# Nanobody mutations at the interface with BgtE-5845

The target is BgtE-5845 from Blumeria graminis.

Target sequence: MRPFQLLSAIAVFNSLKIVAGESYWDCKGIPILFRTVHAAVELAFTSQPGSISGYPSICRTTPLRTGPDERRQFPLTDTGARWQGGGITYYVEATRDKRHCEVFGTAGGVYKCTLVLRD

Starting nanobody, numbered sequentially along the chain: QVQLVESGGGLVQPGGSLRLSCAASRSISSFYNVGWYRQAPGKERESVASHIVDGSKYYADSVKGRFTISRDNAKNTVYLQMNSLKPEDTAVYYCTTSRGSGSDESWGQGTQVTVSS

Co-folded model of the target and the binder:
Amino acid sequence: MRPFQLLSAIAVFNSLKIVAGESYWDCKGIPILFRTVHAAVELAFTSQPGSISGYPSICRTTPLRTGPDERRQFPLTDTGARWQGGGITYYVEATRDKRHCEVFGTAGGVYKCTLVLRD
Amino acid sequence: QVQLVESGGGLVQPGGSLRLSCAASRSISSFYNVGWYRQAPGKERESVASHIVDGSKYYADSVKGRFTISRDNAKNTVYLQMNSLKPEDTAVYYCTTSRGSGSDESWGQGTQVTVSS
Repeated sequence: MRPFQLLSAIAVFNSLKIVAGESYWDCKGIPILFRTVHAAVELAFTSQPGSISGYPSICRTTPLRTGPDERRQFPLTDTGARWQGGGITYYVEATRDKRHCEVFGTAGGVYKCTLVLRD
Repeated sequence: QVQLVESGGGLVQPGGSLRLSCAASRSISSFYNVGWYRQAPGKERESVASHIVDGSKYYADSVKGRFTISRDNAKNTVYLQMNSLKPEDTAVYYCTTSRGSGSDESWGQGTQVTVSS
């Protein structure tokens, strides 16, 4: 693995927050912080669908035990910056109440990131 | 599996208050979202309030300013303080937990709240 990815100012900053106990989603070794994901969920439910370079997008839901709820998707960055267009390496899919809040990566095909809670 | 037991429901007059409790068999700090749903007869289930593990909270517009969700991690208990109750709040209230995915949701059996003169 090349150390440059781990030593970028943003990657080092995010790693320091993980050491300080912040929870995150682990996307094949890349941490996506709670604040980044939750800011994107807020945008997903306060922005007009499609108004930000085609996002938020509305997902069709399958029936769930909690009943049908609208889910929306919004892309994420690994830097904490708001995604504003371009390639999509990560995205969140969530309900408004965040009962469902799942983070996905796209490299090599779509995969689910793992929630890591501070212990 | 986590087990969730709700209590505190009952019959109350309009304008009254109730406090619902949800006791969990395991640590509630290990869940991403703990919260309350309700379902009135003949109606869809609706999300009432949620407490996210980072301390942030969600409330349905119909209950904002009247209901307060809280948690006591030492007691593995989630509370819903319901003030200024209206007949429209009549429903079965369910405690729920989630790790952010539908496949690891847990639900209590529900507690009835009836708001009637």

All structures and effects reported here are computed predictions, plausible but untested by experiment.

## CDR2 and neighbouring contacts

The first candidate mutates the binder's aspartate 54 to asparagine, in CDR2, and the predicted effect is negative. Both side chains lie against Phe34 of the target helix, but only aspartate hydrogen-bonds to target His38. The neutral amide is probably a poorer partner for this histidine, and the starting design remains the incumbent.

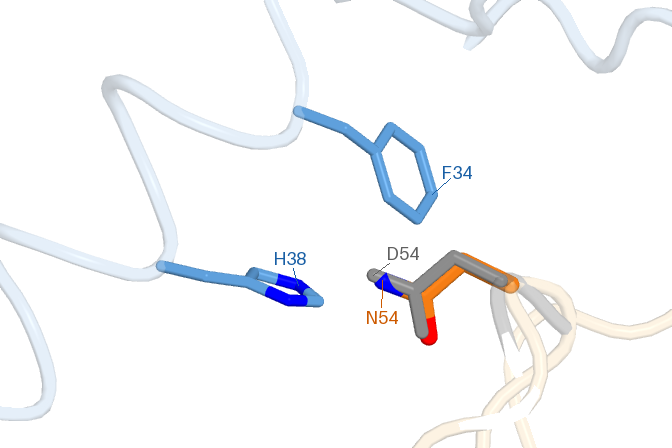
Aspartate 54 to asparagine near target Phe34 and His38, with the old side chain in gray, the new in orange and target residues in blue. Only one of the repeated predictions is pictured each time, with dashes for its possible hydrogen bonds; some don't hold up in repeat predictions, and the text doesn't count them.

Mutating tyrosine 58 to tryptophan in CDR2 and threonine 96 to aspartate in CDR3 has a neutral predicted effect. Tryptophan covers target Arg96 and Asp97 as tyrosine does, while aspartate turns a hydrogen bond with target Arg99 into a salt bridge. Lost packing by binder Tyr32 may offset that gain. Neither mutation is kept.

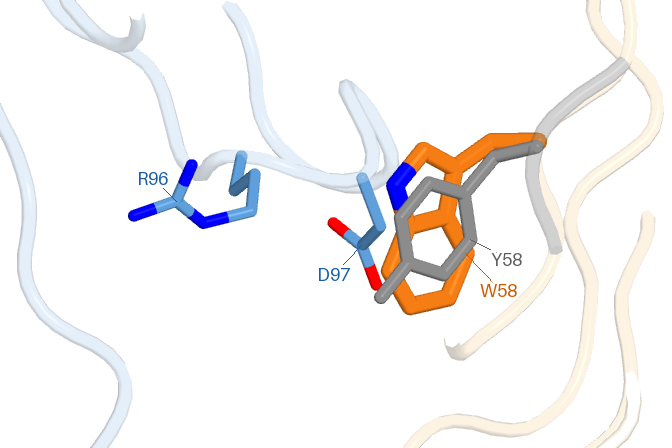
Tyrosine 58 to tryptophan, with target Arg96 and Asp97.

With tyrosine 58 to arginine and glycine 100 to asparagine, the nanobody is a much poorer predicted binder. The arginine forms a salt bridge with target Glu42, but leaves target Arg96 and places a positive charge near target Lys98. In CDR3, the backbone hydrogen bond from binder Gly100 to target Cys101 disappears. Either change could be responsible.

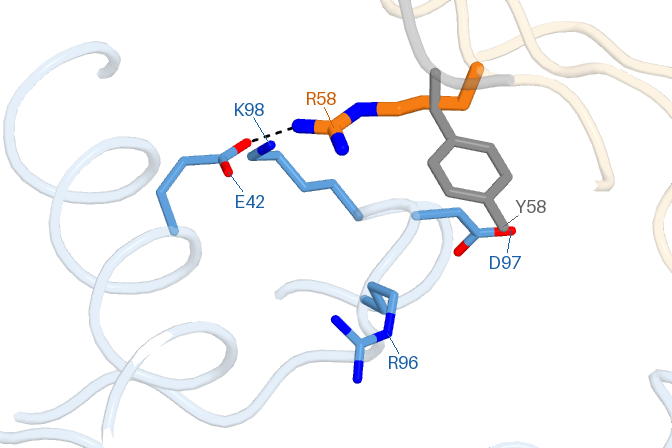
Tyrosine 58 to arginine, with target Glu42, Arg96, Asp97 and Lys98.

## CDR1 and CDR3 along the target's Asp97 to His100 stretch

Asparagine 33 to serine in CDR1, combined with arginine 99 to lysine in CDR3, leaves predicted binding about level. Serine still rests on target Arg99 but gives up asparagine's hydrogen bonds to the backbone of target Asp97 and Lys98, which therefore seem dispensable here. The binder's residue 99 only grazes target Leu115 in either form. The incumbent stands.

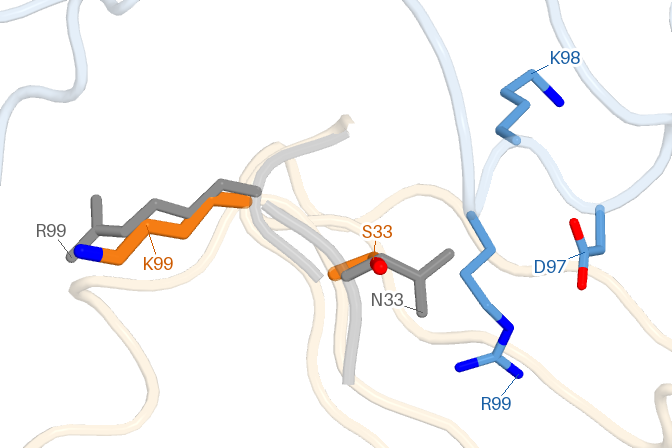
Asparagine 33 to serine and arginine 99 to lysine, with target Asp97, Lys98 and Arg99.

Mutating glycine 102 to proline in CDR3 gives a better predicted binder. Glycine's backbone hydrogen bond to target His100 is replaced by packing of the proline ring against that histidine. Proline also restricts the backbone, which may hold the loop in a suitable shape. This candidate becomes the incumbent.

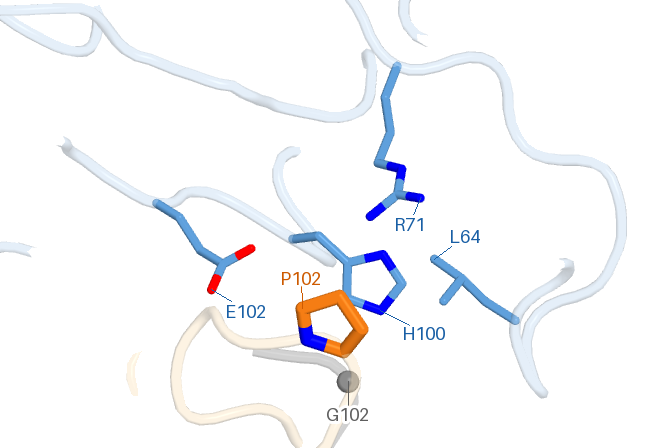
Glycine 102 to proline, with target Leu64, Arg71, His100 and Glu102.

For glutamate 105 to aspartate, also in CDR3, the predicted effect is negligible. The incumbent's glutamate only skims target Thr66, Arg99 and His100, whereas the shorter aspartate packs against His100 and hydrogen-bonds to it. Binder Tyr37, in the framework, loses its hydrogen bond to target Asp69, possibly cancelling the benefit. Glutamate stays.

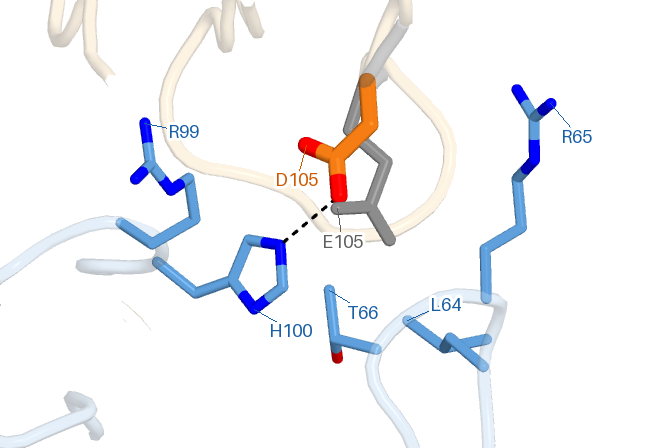
Glutamate 105 to aspartate, with target Thr66, Arg99 and His100.

A candidate carrying asparagine 33 to serine and lysine 57 to threonine is expected to be a weaker binder. Serine bonds to the backbone of target Arg99, but asparagine's bonds to target Asp97 and Lys98 are gone. Position 57, in CDR2, makes no lasting contact in either form. Because serine was tolerated earlier, these contacts do not fully explain the decline.

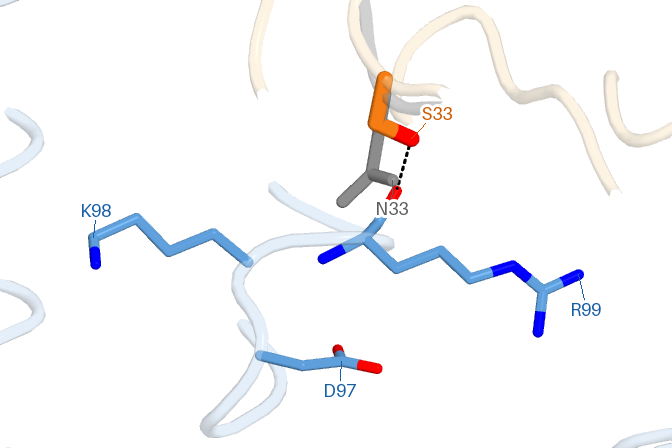
Asparagine 33 to serine, with target Asp97, Lys98 and Arg99.

Pairing arginine 99 to lysine with glutamate 105 to aspartate makes little predicted difference. Aspartate now forms a salt bridge with target Arg99 as well as bonding to target His100, while lysine stays at the margin near target Leu115. The added contacts bring no clear advantage, and the pair is dropped.

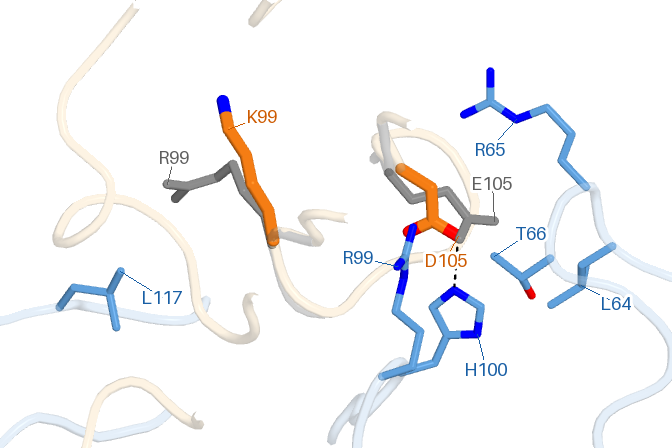
Glutamate 105 to aspartate and arginine 99 to lysine, with target Arg99, His100 and Leu117.

## The CDR loops around target Lys98 and Cys101

Isoleucine 52 to threonine in CDR2, together with serine 101 to alanine in CDR3, gives a comparable predicted binder. Threonine preserves the packing against target Lys98, so a smaller branched residue appears sufficient. Alanine cannot keep serine's hydrogen bond to target Lys112, but settles against target Glu102. The incumbent is retained.

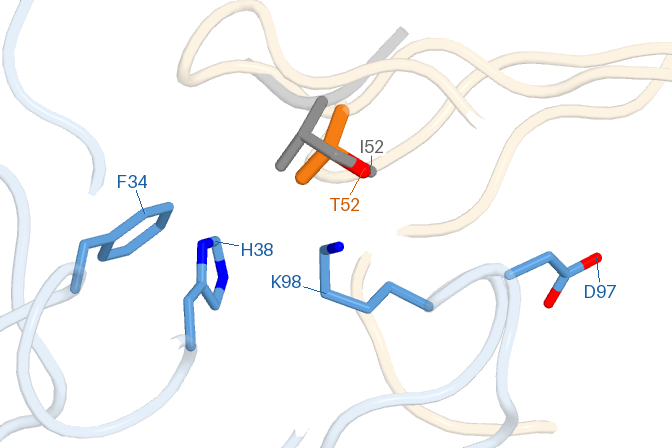
Isoleucine 52 to threonine, with target Phe34, His38, Asp97 and Lys98.

When asparagine 33 to serine accompanies isoleucine 52 to valine, the predicted effect is neutral. Serine makes only glancing contact with target Lys98 and Arg99, while valine takes over isoleucine's packing on Lys98. New links from binder Ser50 to the target Asp97 backbone and from binder Glu105 to target Arg99 may make up for asparagine's bonds. Neither mutation is adopted.

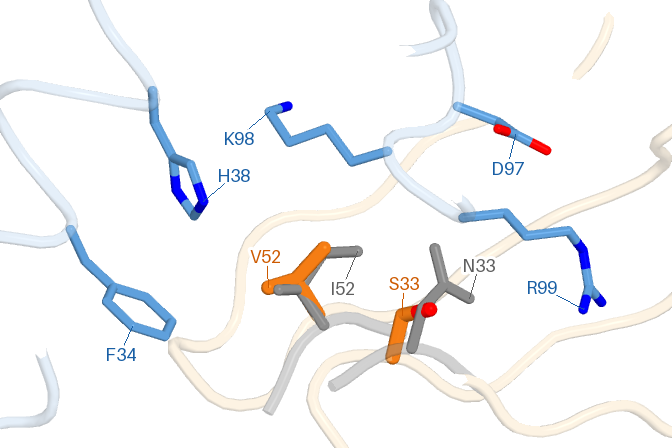
Asparagine 33 to serine and isoleucine 52 to valine, with target Asp97, Lys98 and Arg99.

The candidate with glycine 100 to methionine and glutamate 105 to glutamine is expected to be a far weaker binder. It cannot be placed reliably on the target, so its contacts are unknown. Methionine adds bulk where glycine meets the target Cys101 backbone, and glutamine removes a negative charge near target Arg99. Both failed replacements of Gly100 suggest little room there, although neither is tested alone.

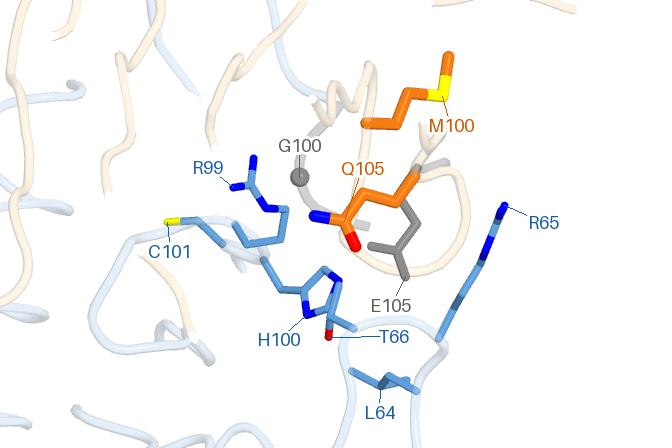
Glycine 100 to methionine and glutamate 105 to glutamine, laid onto the incumbent's pose, with target Arg99, His100 and Cys101.

## CDR1 and CDR2 near the target helix, and the CDR3 edge

Mutating tyrosine 32 to methionine in CDR1 and aspartate 54 to tryptophan in CDR2 has a strongly negative predicted effect. Tyrosine spans target Trp25, Phe34, His38, Lys98, Cys101 and Leu115, while methionine reaches only Trp25, Phe34 and Cys101. Tryptophan still lies against Phe34, but neither new residue hydrogen-bonds to His38 as the originals do. Lost packing and lost polar bonds probably both matter.

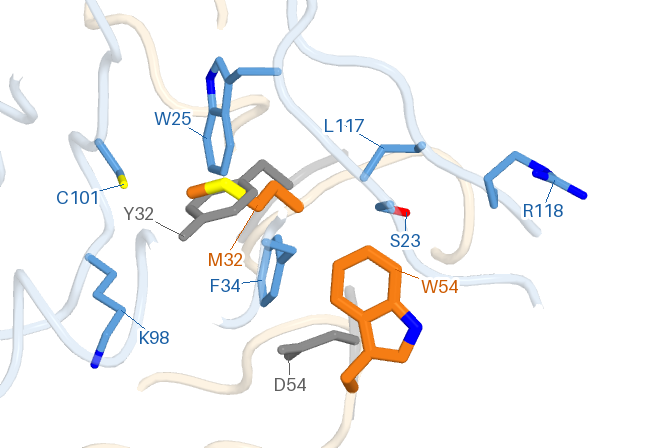
Tyrosine 32 to methionine and aspartate 54 to tryptophan, with target Trp25, Phe34, Lys98 and Cys101.

On its own, lysine 57 to threonine leaves predicted binding essentially unchanged and is not kept. Neither side chain engages the target persistently, so this mutation alone does not account for the earlier decline alongside binder Ser33.

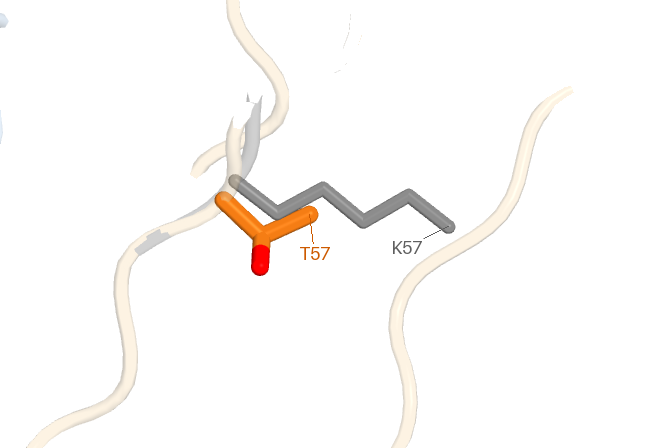
Lysine 57 to threonine, with no target residue near enough to be drawn.

Combining isoleucine 52 to valine with glutamate 105 to aspartate yields a better predicted binder. Valine keeps the contact with target Lys98, and binder Ser50 gains a bond to the target Asp97 backbone. Aspartate packs against target Arg99 and His100, forming a salt bridge with the former and a hydrogen bond with the latter. Each mutation has appeared before without benefit, so the gain may require both. The pair enters the incumbent.

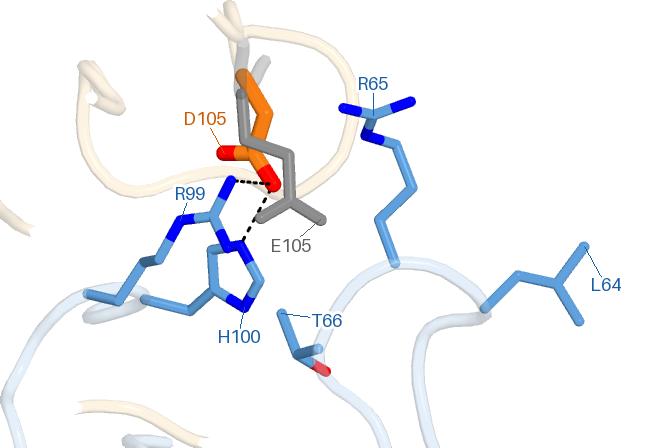
Glutamate 105 to aspartate, with target Thr66, Arg99 and His100.

The predicted effect of phenylalanine 31 to leucine with tyrosine 58 to histidine is negative. Position 31, in CDR1, only brushes target Leu117 before and after. Histidine keeps contact with target Asp97 and bonds to target Lys98, but no longer covers target Arg96. A larger aromatic ring may suit position 58 better, though the leucine could contribute.

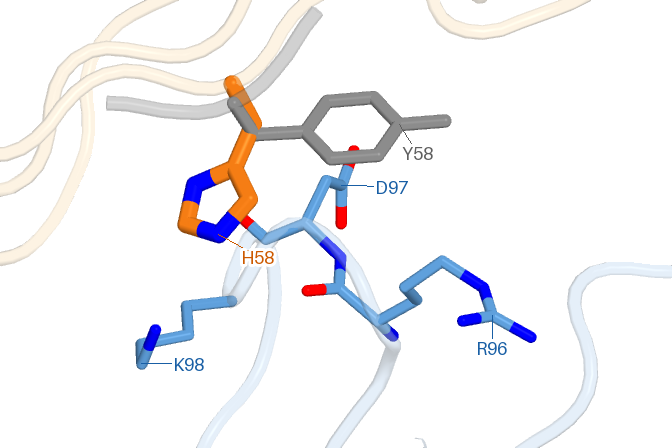
Tyrosine 58 to histidine, with target Arg96, Asp97 and Lys98.

Tyrosine 32 to alanine makes the nanobody a far poorer predicted binder. Alanine loses the hydrogen bond to target His38 and the broad packing around target Trp25, Phe34 and Cys101, leaving only faint contact with target Leu115 and Leu117. This single mutation points to tyrosine as an anchor of the interface.

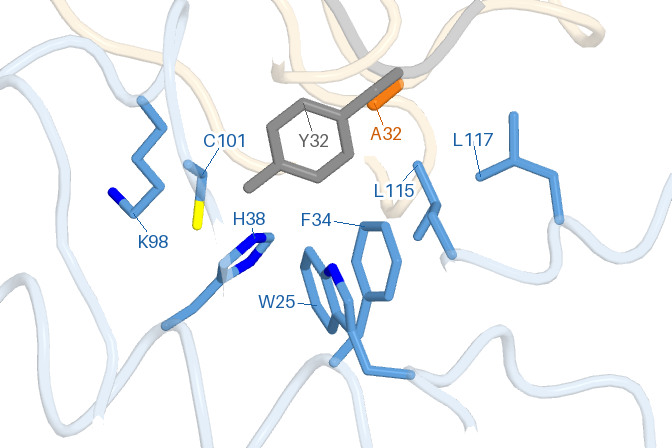
Tyrosine 32 to alanine, with target Trp25, Phe34, His38, Lys98, Cys101 and Leu115.

Changing asparagine 33 to threonine has no appreciable predicted effect. Threonine retains the packing on target Lys98 and Arg99 and the bond to the Lys98 backbone, losing only its bond to target Asp97. The position appears to accept different small polar residues, and the incumbent stays.

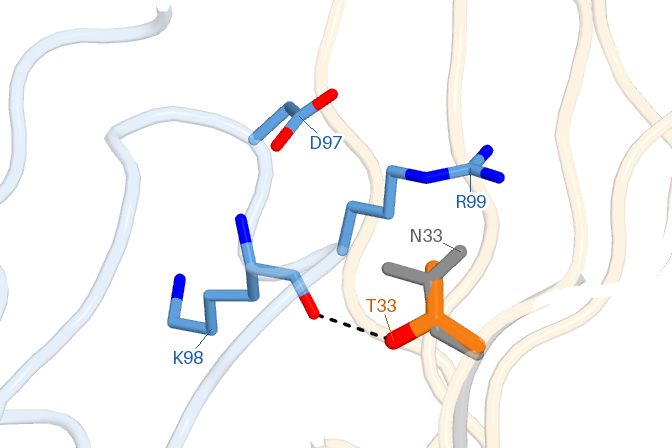
Asparagine 33 to threonine, with target Asp97, Lys98 and Arg99.

With serine 30 to aspartate and asparagine 33 to serine, both in CDR1, the candidate is expected to be a stronger binder. Position 30 remains peripheral, near target Leu117. Serine 33 packs against target Arg99 and bonds to its backbone, in place of asparagine's bonds to target Asp97 and Lys98. Added negative charge may complement this basic surface, but the contacts do not establish a cause, and Ser33 has not helped in other pairings. Both mutations are carried forward.

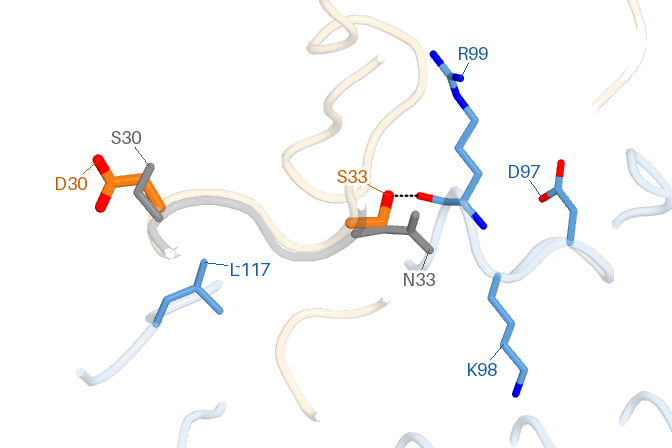
Asparagine 33 to serine and serine 30 to aspartate, with target Asp97, Lys98, Arg99 and Leu117.

Valine 52 to proline with serine 101 to asparagine has a large negative predicted effect. Proline contacts target His38 instead of target Lys98 and may distort CDR2. Asparagine loses serine's hydrogen bonds to target Glu102 and Lys112. Since alanine was tolerated at 101, any harm from asparagine may reflect its size. Both mutations are discarded.

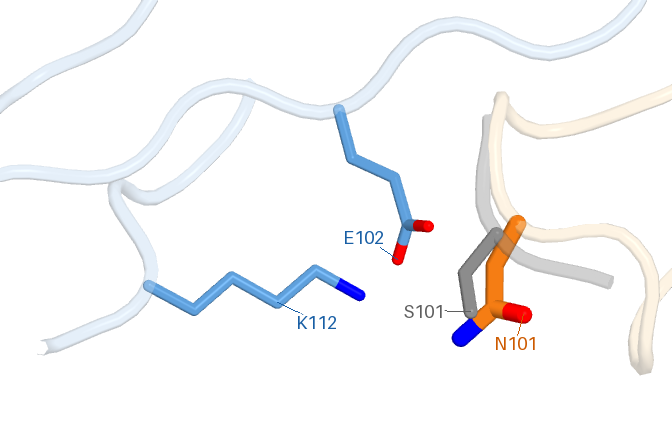
Serine 101 to asparagine, with target Glu102 and Lys112.

## The resulting interface

The best design carries serine 30 to aspartate, asparagine 33 to serine, isoleucine 52 to valine, glycine 102 to proline and glutamate 105 to aspartate. It is a far better predicted binder than the starting nanobody, and its interface is modelled with confidence.

Final sequence: QVQLVESGGGLVQPGGSLRLSCAASRSISDFYSVGWYRQAPGKERESVASHVVDGSKYYADSVKGRFTISRDNAKNTVYLQMNSLKPEDTAVYYCTTSRGSPSDDSWGQGTQVTVSS

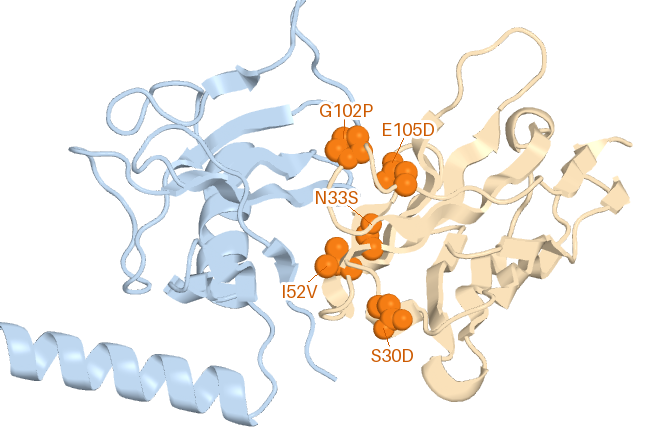
The final complex, with the target in pale blue, the binder in pale orange and side chains that differ from the start as orange spheres.

The predictions favor tyrosine at binder position 32, filling the patch around target Trp25, Phe34, Cys101 and Leu115 while bonding to target His38. Aspartate at binder position 54 also serves that histidine. Along target Asp97 to Arg99, they favor a small polar residue at binder position 33, a branched one such as valine at 52, and a large aromatic ring at 58. Framework Tyr37 and Ser47 add hydrogen bonds to target Asp97.

In CDR3, the preferred pattern is glycine at 100 against the target Cys101 backbone, a small residue at 101, proline at 102 against target His100, and aspartate at 105 facing target Arg99 and His100, at least alongside binder Val52. The clearest things to avoid are shrinking binder Tyr32 and neutralizing binder Asp54. Paired mutations also caution against bulk at binder positions 100 and 101, proline at 52, and arginine or histidine at 58.